Editing a minibinder against a Cytophagales methyltransferase domain-containing protein

The binder covers a surface built mostly from loops, with a few helix and strand residues among them, on a methyltransferase domain-containing protein from Cytophagales. The patch mixes aromatic rings, charged side chains and exposed backbone. Every structure and binding effect described here is predicted by a model, and none is an experimental finding.

Target sequence: MELSLAIRLIEKGIPPSSDSQTWMDLGAGKGLFTNALASLLPPNSTVYAIDKDPVALRGLTLSNAVITLKKLQKDFVSYDLDAIVANGVLMANALHYVSNKMVFLRQLKKHFSPGSRLIVVEYDTDRANAWVPYPIRYTSLQSLLEQSGFRAVAKMDETPSIFNNNLMYSAVAVYGDDR

Starting 63-residue binder: MLERVIEKIRKIIEEGKAAGKSKEEILALVEAFEQRNAKFLRENFNFEDHEEVQRFTHKALFS

Predicted starting complex, target first:
């Protein structure tokens, strides 16, 4: 996946603001979506790149020099996360590693304040495979998030997979009341 | 480490072609290999690695 496509998938989820923002990228991997996120944030924003793989994190750099990158070797699946309060959380191809998504979201909400955003990029399928153990299609994600205290749940974009039978979607949700 | 996974998939594809198997039959063999190794793949590789393996497999079978 090209960086431009990663940007297109998530850009509608980033609130317009001149104020600096703090984001967590859960399952940052090699940093494709970390860089996409950083390119969309105002100057002096912070991105926490969170992954259990220290080799991936060691190689992760941002091309956008005005964004602070903080690398954390943590396993988000087991809720081993620091007490960070964030303006947003990105889970690009990461939520499908979580078996009990309701329980996970209950813990994840501890990092949110009212108006914080969750961005999810996932395959629009119910069929697991060797690489994707717990897929979640968009309609199921929407129901799950609405039950978990999120509102304004929307599909932002979708793209055909390079490999037939896989459609990817991006979704955004806003935590709590709109005040 | 990903290179070894790709090499094993390449070998499956080459052996299947040499045996006269269809592209669908060869893909089923690649998927069976992936399923036998699912725990290892999920524990050691990220989305970018998965996308690279899928790109290799598609190119080797359908180009």

Each mutant is made from and compared with the reference, the best design so far. Edited positions belong to the binder, and the residues they touch belong to the target.

Mutant 1. The edits are R to F at position 42, F to L at position 45 and F to N at position 47. R42 hydrogen-bonds to the backbone of N129 and A130, F45 rests on W131, and F47 lies against M1, N93 and M168. Statement: these edits would impair recognition of the target. True? Prediction: True, recognition would be severely impaired, with no reliable bound structure. Losing backbone bonds and both aromatic contacts together probably removes too much support.

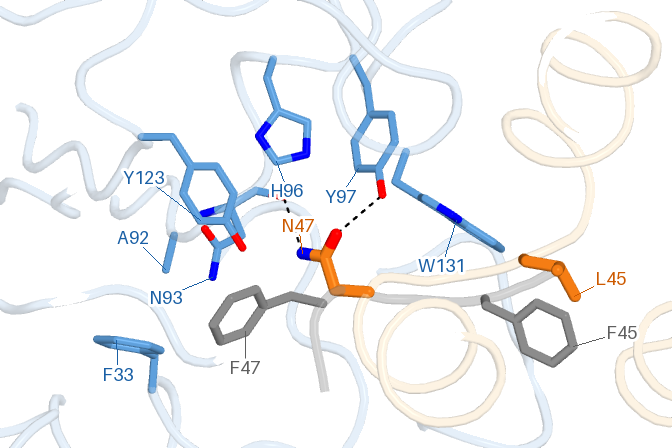
F to N at position 47 and F to L at position 45 near target F33, N93 and W131, with old side chains gray, new ones orange and target residues blue. These views use one predicted model apiece and draw its polar contacts as dashes; the discussion ignores those that don't recur across predictions.

Mutant 2. Q to M at position 35 comes with Q to E at position 54, both in helices. Q35 touches A130, and Q54 touches F163. Can you tell how binding shifts, if at all? Prediction: It shifts upward, and this mutant becomes the reference. M35 reaches N129 as well as A130, while E54 stays on F163. Flexible, nonpolar methionine may fit the loop more closely, though neither edit is tested alone.

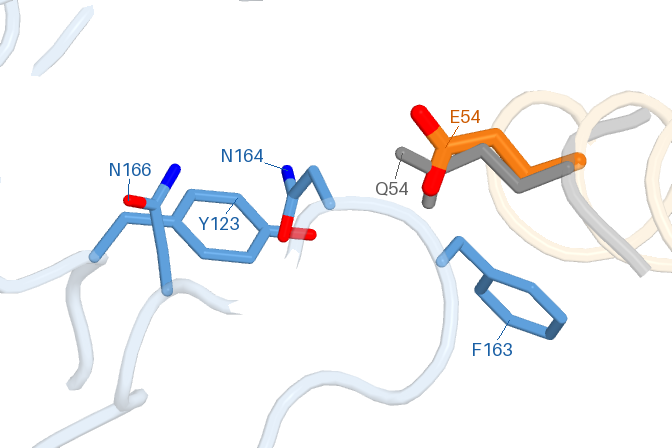
Q to E at position 54, with target Y123, F163 and N164.

Mutant 3. The edits are F to Y at position 45, on W131, and E to R at position 48, where glutamate touches K30 and hydrogen-bonds to the L32 backbone. Are they expected to increase affinity? Prediction: No; a large decrease is expected, and no dependable binding position emerges. Arginine cannot accept that hydrogen bond and brings positive charge toward K30, making it a likely culprit, although tyrosine may contribute.

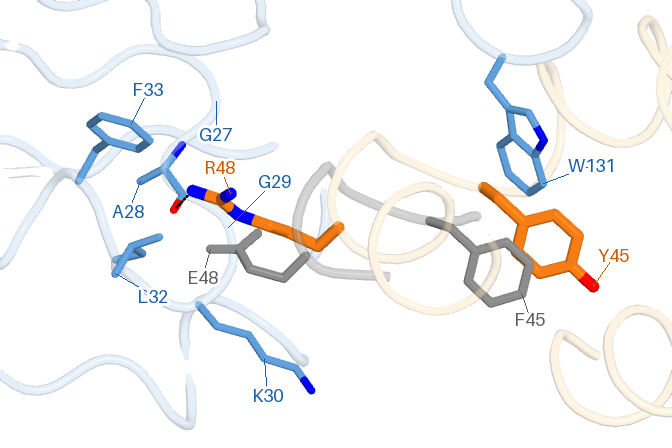
E to R at position 48 and F to Y at position 45, with target K30, L32 and W131.

Mutant 4. E to L at position 34 joins N to K at position 44. E34 lies against W131 and hydrogen-bonds to it, while N44 grazes D53. Statement: this pair would impair recognition. True? Prediction: True, recognition would be impaired. L34 only brushes A130 and W131, and K44 finds no lasting partner. Binder L27 gains contact with target F163, but that apparently cannot offset the lost hydrogen bond.

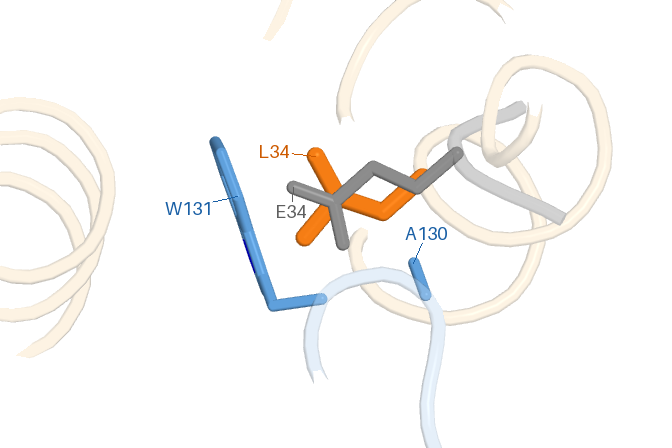
E to L at position 34, with target A130 and W131.

Mutant 5. The edits are E to M at position 54 and R to E at position 55. E54 sits on F163, and R55 lightly touches M1 and F163. How does binding shift, if at all? Prediction: It doesn't shift appreciably, so the reference stays. Both new side chains lie against F163. These positions seem tolerant of changes in charge, although opposing effects could cancel.

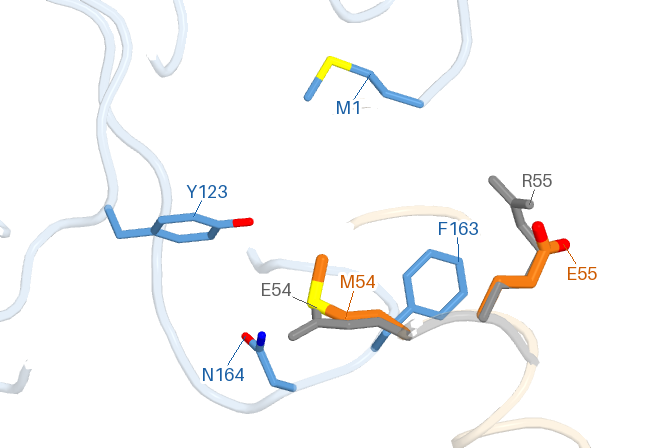
E to M at position 54 and R to E at position 55, with target M1 and F163.

Mutant 6. E to K at position 48 accompanies R to N at position 55. E48 meets K30 and the L32 backbone, while R55 skims M1 and F163. Is affinity expected to increase? Prediction: No; a steep decrease is expected, with no trustworthy complex. Since mutant 5 replaces R55 without evident cost, suspicion falls on putting another positive charge beside target K30.

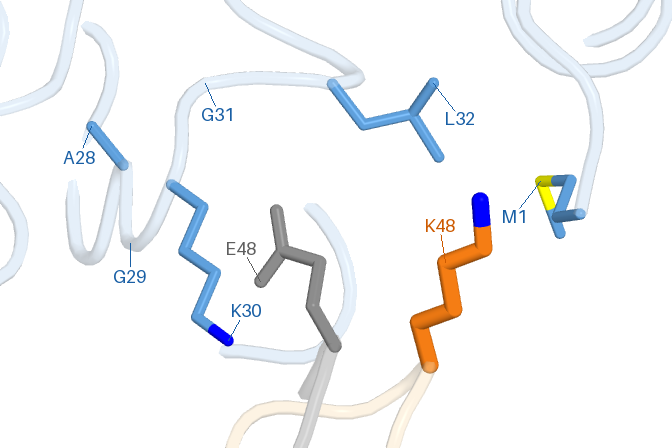
E to K at position 48, with target K30, G31 and L32.

Mutant 7. The edits are L to I at position 41, N to D at position 46 and E to L at position 54. L41 touches W131, the loop residue N46 touches G29 and K30, and E54 touches F163. Statement: these edits would impair recognition. True? Prediction: Not true; recognition would improve, and all three enter the reference. D46 forms a salt bridge with K30 and hydrogen-bonds to its backbone. I41 stays on W131, and L54 covers both I162 and F163. Charge pairing and wider nonpolar contact may both help.

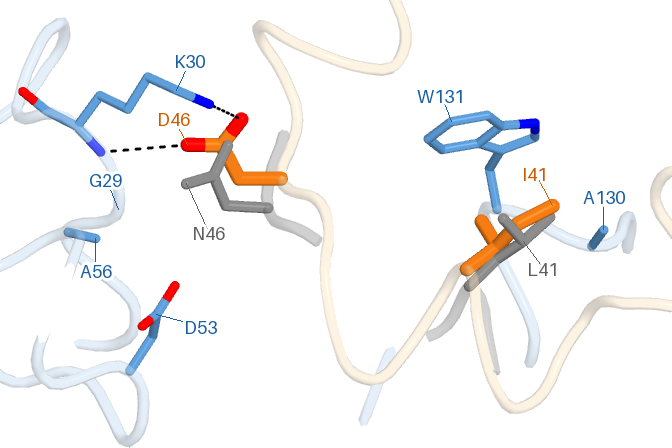
N to D at position 46 and L to I at position 41, with target G29, K30 and W131.

Mutant 8. E to H at position 31 is paired with F to Y at position 45. E31 makes a salt bridge with R127, and F45 rests on W131. Which way does binding shift, if either? Prediction: It shifts downward. H31 has no stable partner, while Y45 remains on W131 and binder I41 picks up target A130. The missing salt bridge is the most visible explanation, but a cost from tyrosine's hydroxyl remains possible.

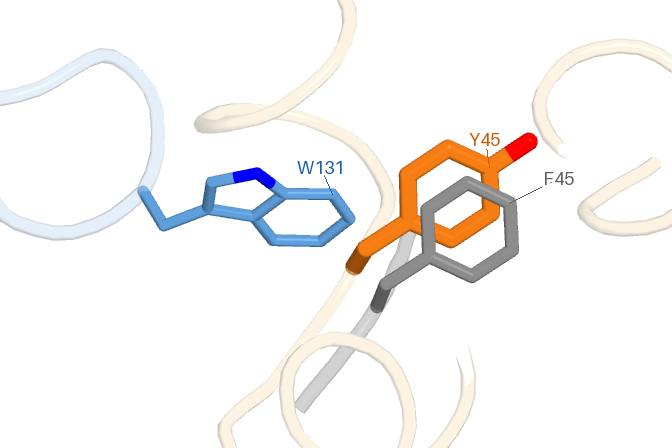
F to Y at position 45, with target W131.

Mutant 9. The edits are F to Y at position 45, F to E at position 47 and H to V at position 58. The old residues touch W131, the M1, N93 and M168 cluster, and F163, respectively. Is an increase in affinity expected? Prediction: No; a large decrease is expected. Y45 and V58 keep their partners. E47 hydrogen-bonds to H96 and Y123 but leaves both methionines, and binder D46 loses its bonds to target K30. A carboxylate probably substitutes poorly for a ring among nonpolar neighbors.

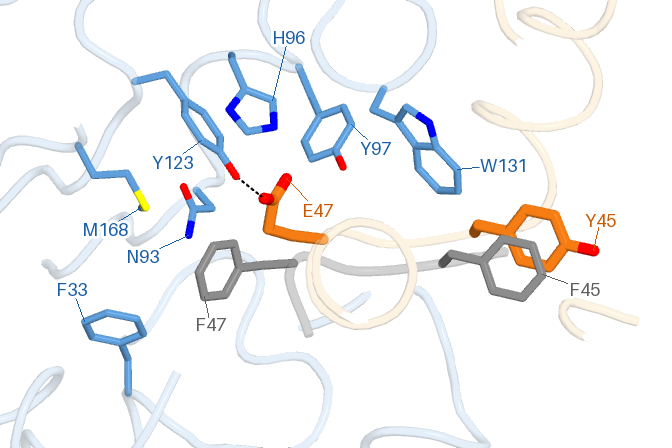
F to E at position 47 and F to Y at position 45, with target N93, H96, Y123 and W131.

Mutant 10. I to T at position 41 comes with D to N at position 49. I41 lies on W131, and D49 forms a salt bridge with K30. Statement: these edits would impair recognition. True? Prediction: True, recognition would be greatly impaired. T41 still meets W131, but N49 merely grazes that ring and no longer pairs with K30. Binder D46 also releases target K30, and binder F47 leaves target M1, suggesting that these neighboring contacts support one another.

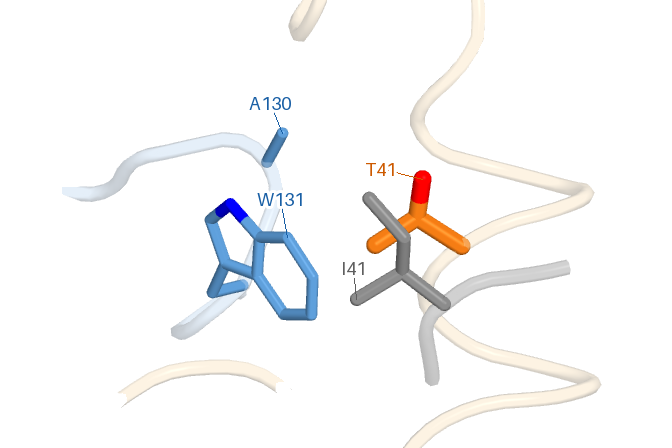
I to T at position 41, with target A130 and W131.

Mutant 11. The edits are R to V at position 42 and F to M at positions 45 and 47. R42 bonds to the N129 and A130 backbone, F45 touches W131, and F47 touches M1, N93 and M168. Can you tell how binding shifts? Prediction: It shifts far downward. V42 touches Y97 and P133 without the backbone bonds, M45 keeps W131, and M47 meets N93 and Y123. Target K30 trades its salt bridge with binder D49 for one with binder E48. Nonpolar character alone seems insufficient across these positions.

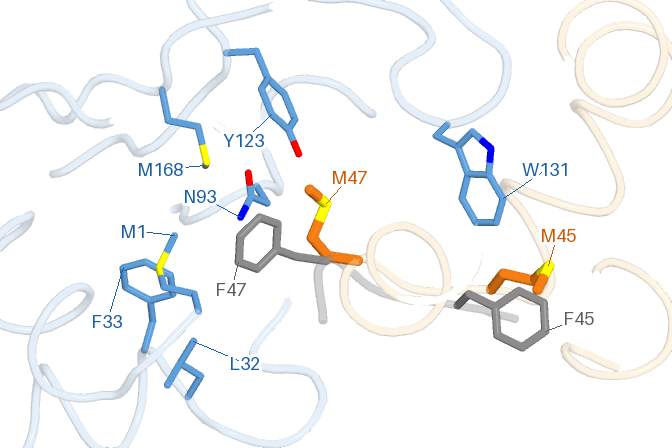
F to M at positions 47 and 45, with target N93, Y123, W131 and M168.

Mutant 12. E to V at position 34 joins H to M at position 50. Both old residues touch W131 from separate helices, and E34 hydrogen-bonds to it. Is affinity expected to rise? Prediction: No; a large fall is expected, and the bound arrangement becomes uncertain. Valine cannot make the hydrogen bond, and methionine lacks histidine's flat ring. The cost exceeds that of mutant 4, so H50 may matter too.

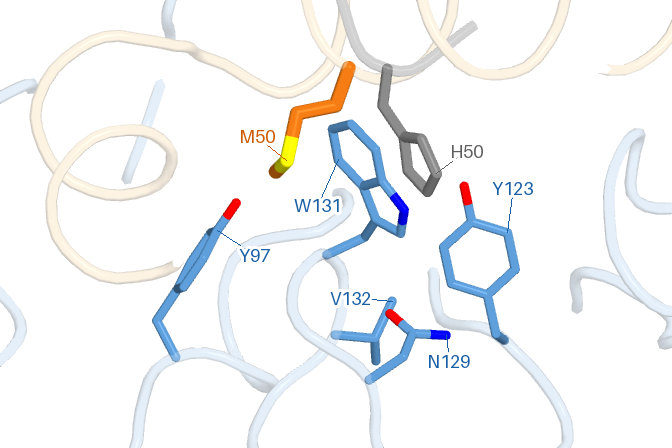
H to M at position 50, with target Y97, Y123 and W131.

Mutant 13. The edits are A to G at position 38, against A130, and D to E at position 46, where aspartate grips the K30 side chain and backbone. Statement: this pair would impair recognition. True? Prediction: True, recognition would be badly impaired. G38 scarcely reaches A130, and binder R42 loses its bonds to the target backbone. E46 ends up near the negative D51 and D53. The longer acid probably meets repulsion, while glycine may loosen the helix.

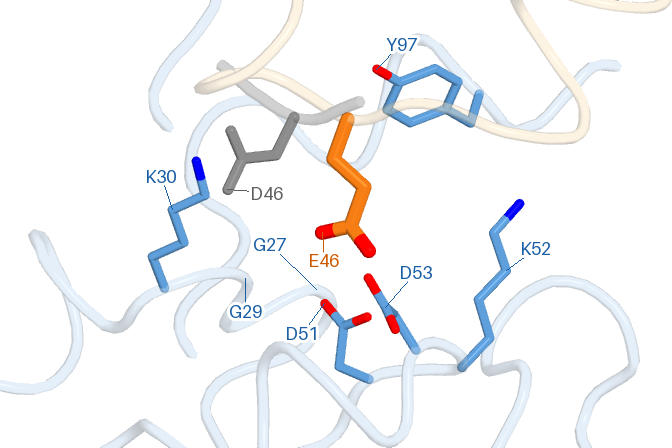
D to E at position 46, with target K30, D51 and D53.

Mutant 14. I to S at position 41 accompanies H to V at position 58. I41 touches W131, and H58 touches F163. How does binding shift, if at all? Prediction: It shifts sharply downward. S41 still contacts W131, while V58 hardly reaches F163. Both replacements are smaller and probably cover these rings less well, echoing threonine at 41 and valine at 58 in earlier mutants.

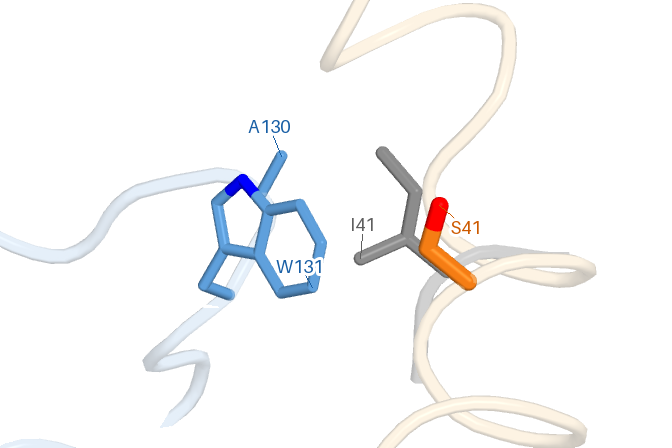
I to S at position 41, with target A130 and W131.

Mutant 15. The edits are F to L at position 40, which has no lasting target contact, and H to K at position 58, on F163. Are they expected to increase affinity? Prediction: Yes, an increase is expected, and both pass into the reference. K58 stays on F163 and hydrogen-bonds to the I162 backbone. Binder L27 and F62 also reach target F163, and binder I41 adds target A130. Lysine's reach plausibly helps, though L40, still without a partner, could act indirectly.

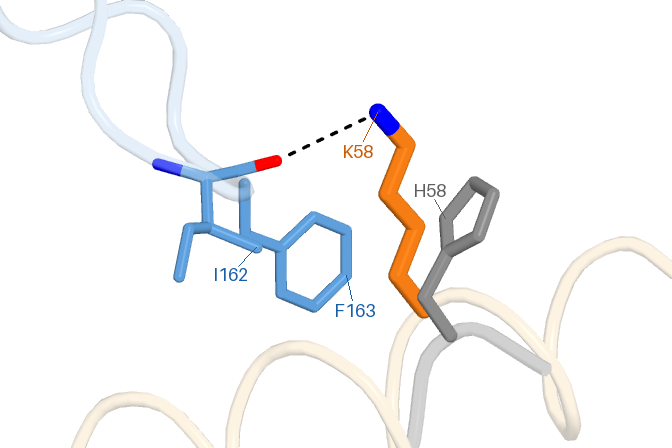
H to K at position 58, with target I162 and F163.

Mutant 16. E to D at position 34 comes with R to F at position 42. E34 hydrogen-bonds to W131, and R42 to the N129 and A130 backbone. Statement: these edits would impair recognition. True? Prediction: True, recognition would be severely impaired, leaving no convincing bound structure. Aspartate may be too short to reach W131, and phenylalanine's ring cannot replace arginine's hydrogen bonds.

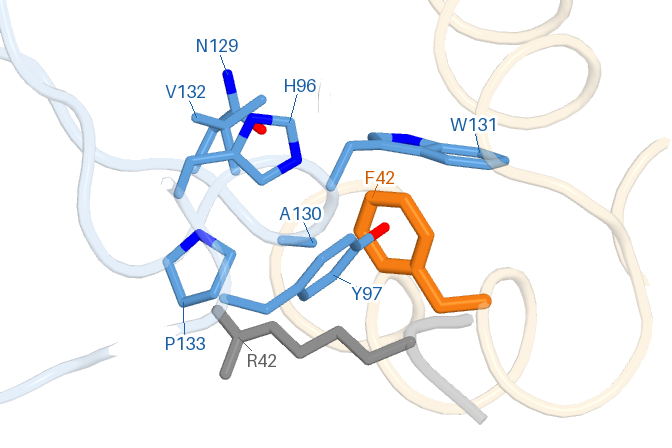
R to F at position 42, overlaid on the reference's pose, with target N129, A130 and P133.

Mutant 17. The edits are I to P at position 41 and E to Y at position 43, within one helix. I41 touches A130 and W131, while E43 brushes K52. Can you say how binding shifts? Prediction: It shifts far downward, and the binder has no reliable placement. Proline lacks the backbone hydrogen that a helix needs and probably distorts this one. The part played by tyrosine is unclear.

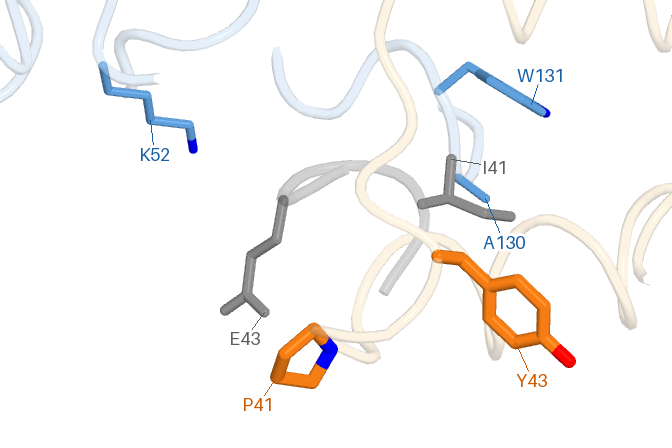
I to P at position 41 and E to Y at position 43, overlaid on the reference's pose, with target K52, A130 and W131.

Mutant 18. E to I at position 48 joins E to R at position 51. E48 touches K30, while E51 touches M1 and I162 and hydrogen-bonds to the M1 backbone. Is affinity expected to increase? Prediction: No; a large decrease is expected, without a credible complex. Removing acids from near K30 and the target's amino terminus probably spoils the charge match, although the two edits cannot be separated.

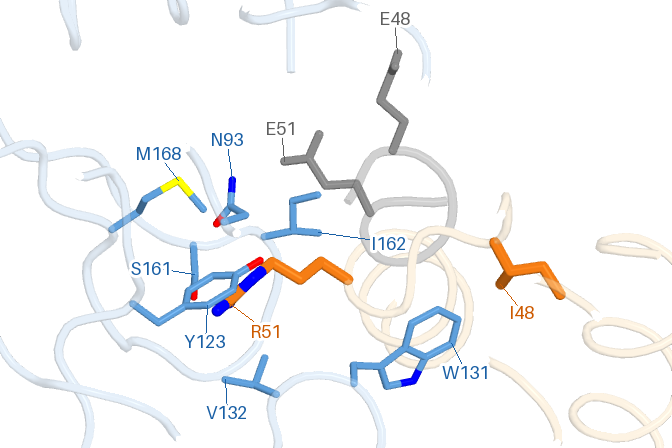
E to I at position 48 and E to R at position 51, overlaid on the reference's pose, with target N93, I162 and M168.

The best design overall is mutant 15, which has a confidently modelled interface and is predicted to bind far better than the start. It carries Q to M at position 35, F to L at 40, L to I at 41, N to D at 46, Q to L at 54 and H to K at 58.

Final sequence: MLERVIEKIRKIIEEGKAAGKSKEEILALVEAFEMRNAKLIRENFDFEDHEEVLRFTKKALFS

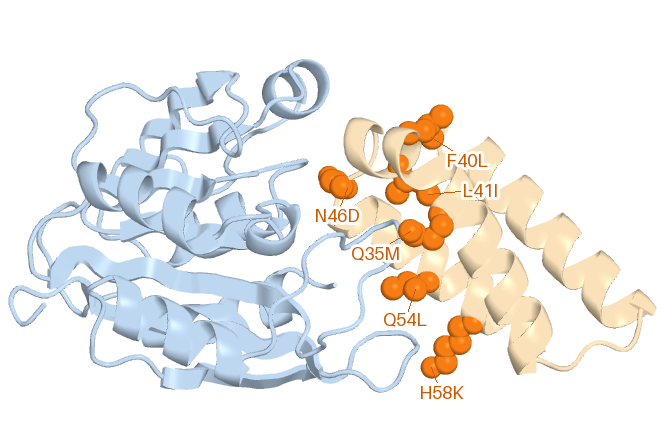
The whole final complex, with the target pale blue, the binder pale orange and side chains that differ from the start as orange spheres.

What does this target want from a binder? Because the edits come in groups, single-position preferences remain inferences. Around target W131, the predictions favor binder E34 as a hydrogen-bond partner, a sizable nonpolar residue at 41, and the rings of F45 and H50. Along the same target loop they favor binder R42 for backbone bonds, M35 and A38 against target A130, and E31 opposite target R127.

Near target K30, the predictions favor acids at binder positions 46, 48 and 49, with the shorter aspartate at 46. They also favor binder F47 among target M1, L32, F33, N93 and M168, and binder E51 beside target M1. At target I162 and F163, binder L54 supplies nonpolar contact and K58 reaches the backbone, while positions 54 and 55 appear the most forgiving.

The predictions argue against positive charge at binder positions 48 and 51, small polar residues or proline at 41, glycine at 38, valine at 58, and giving up E34, R42 or F47.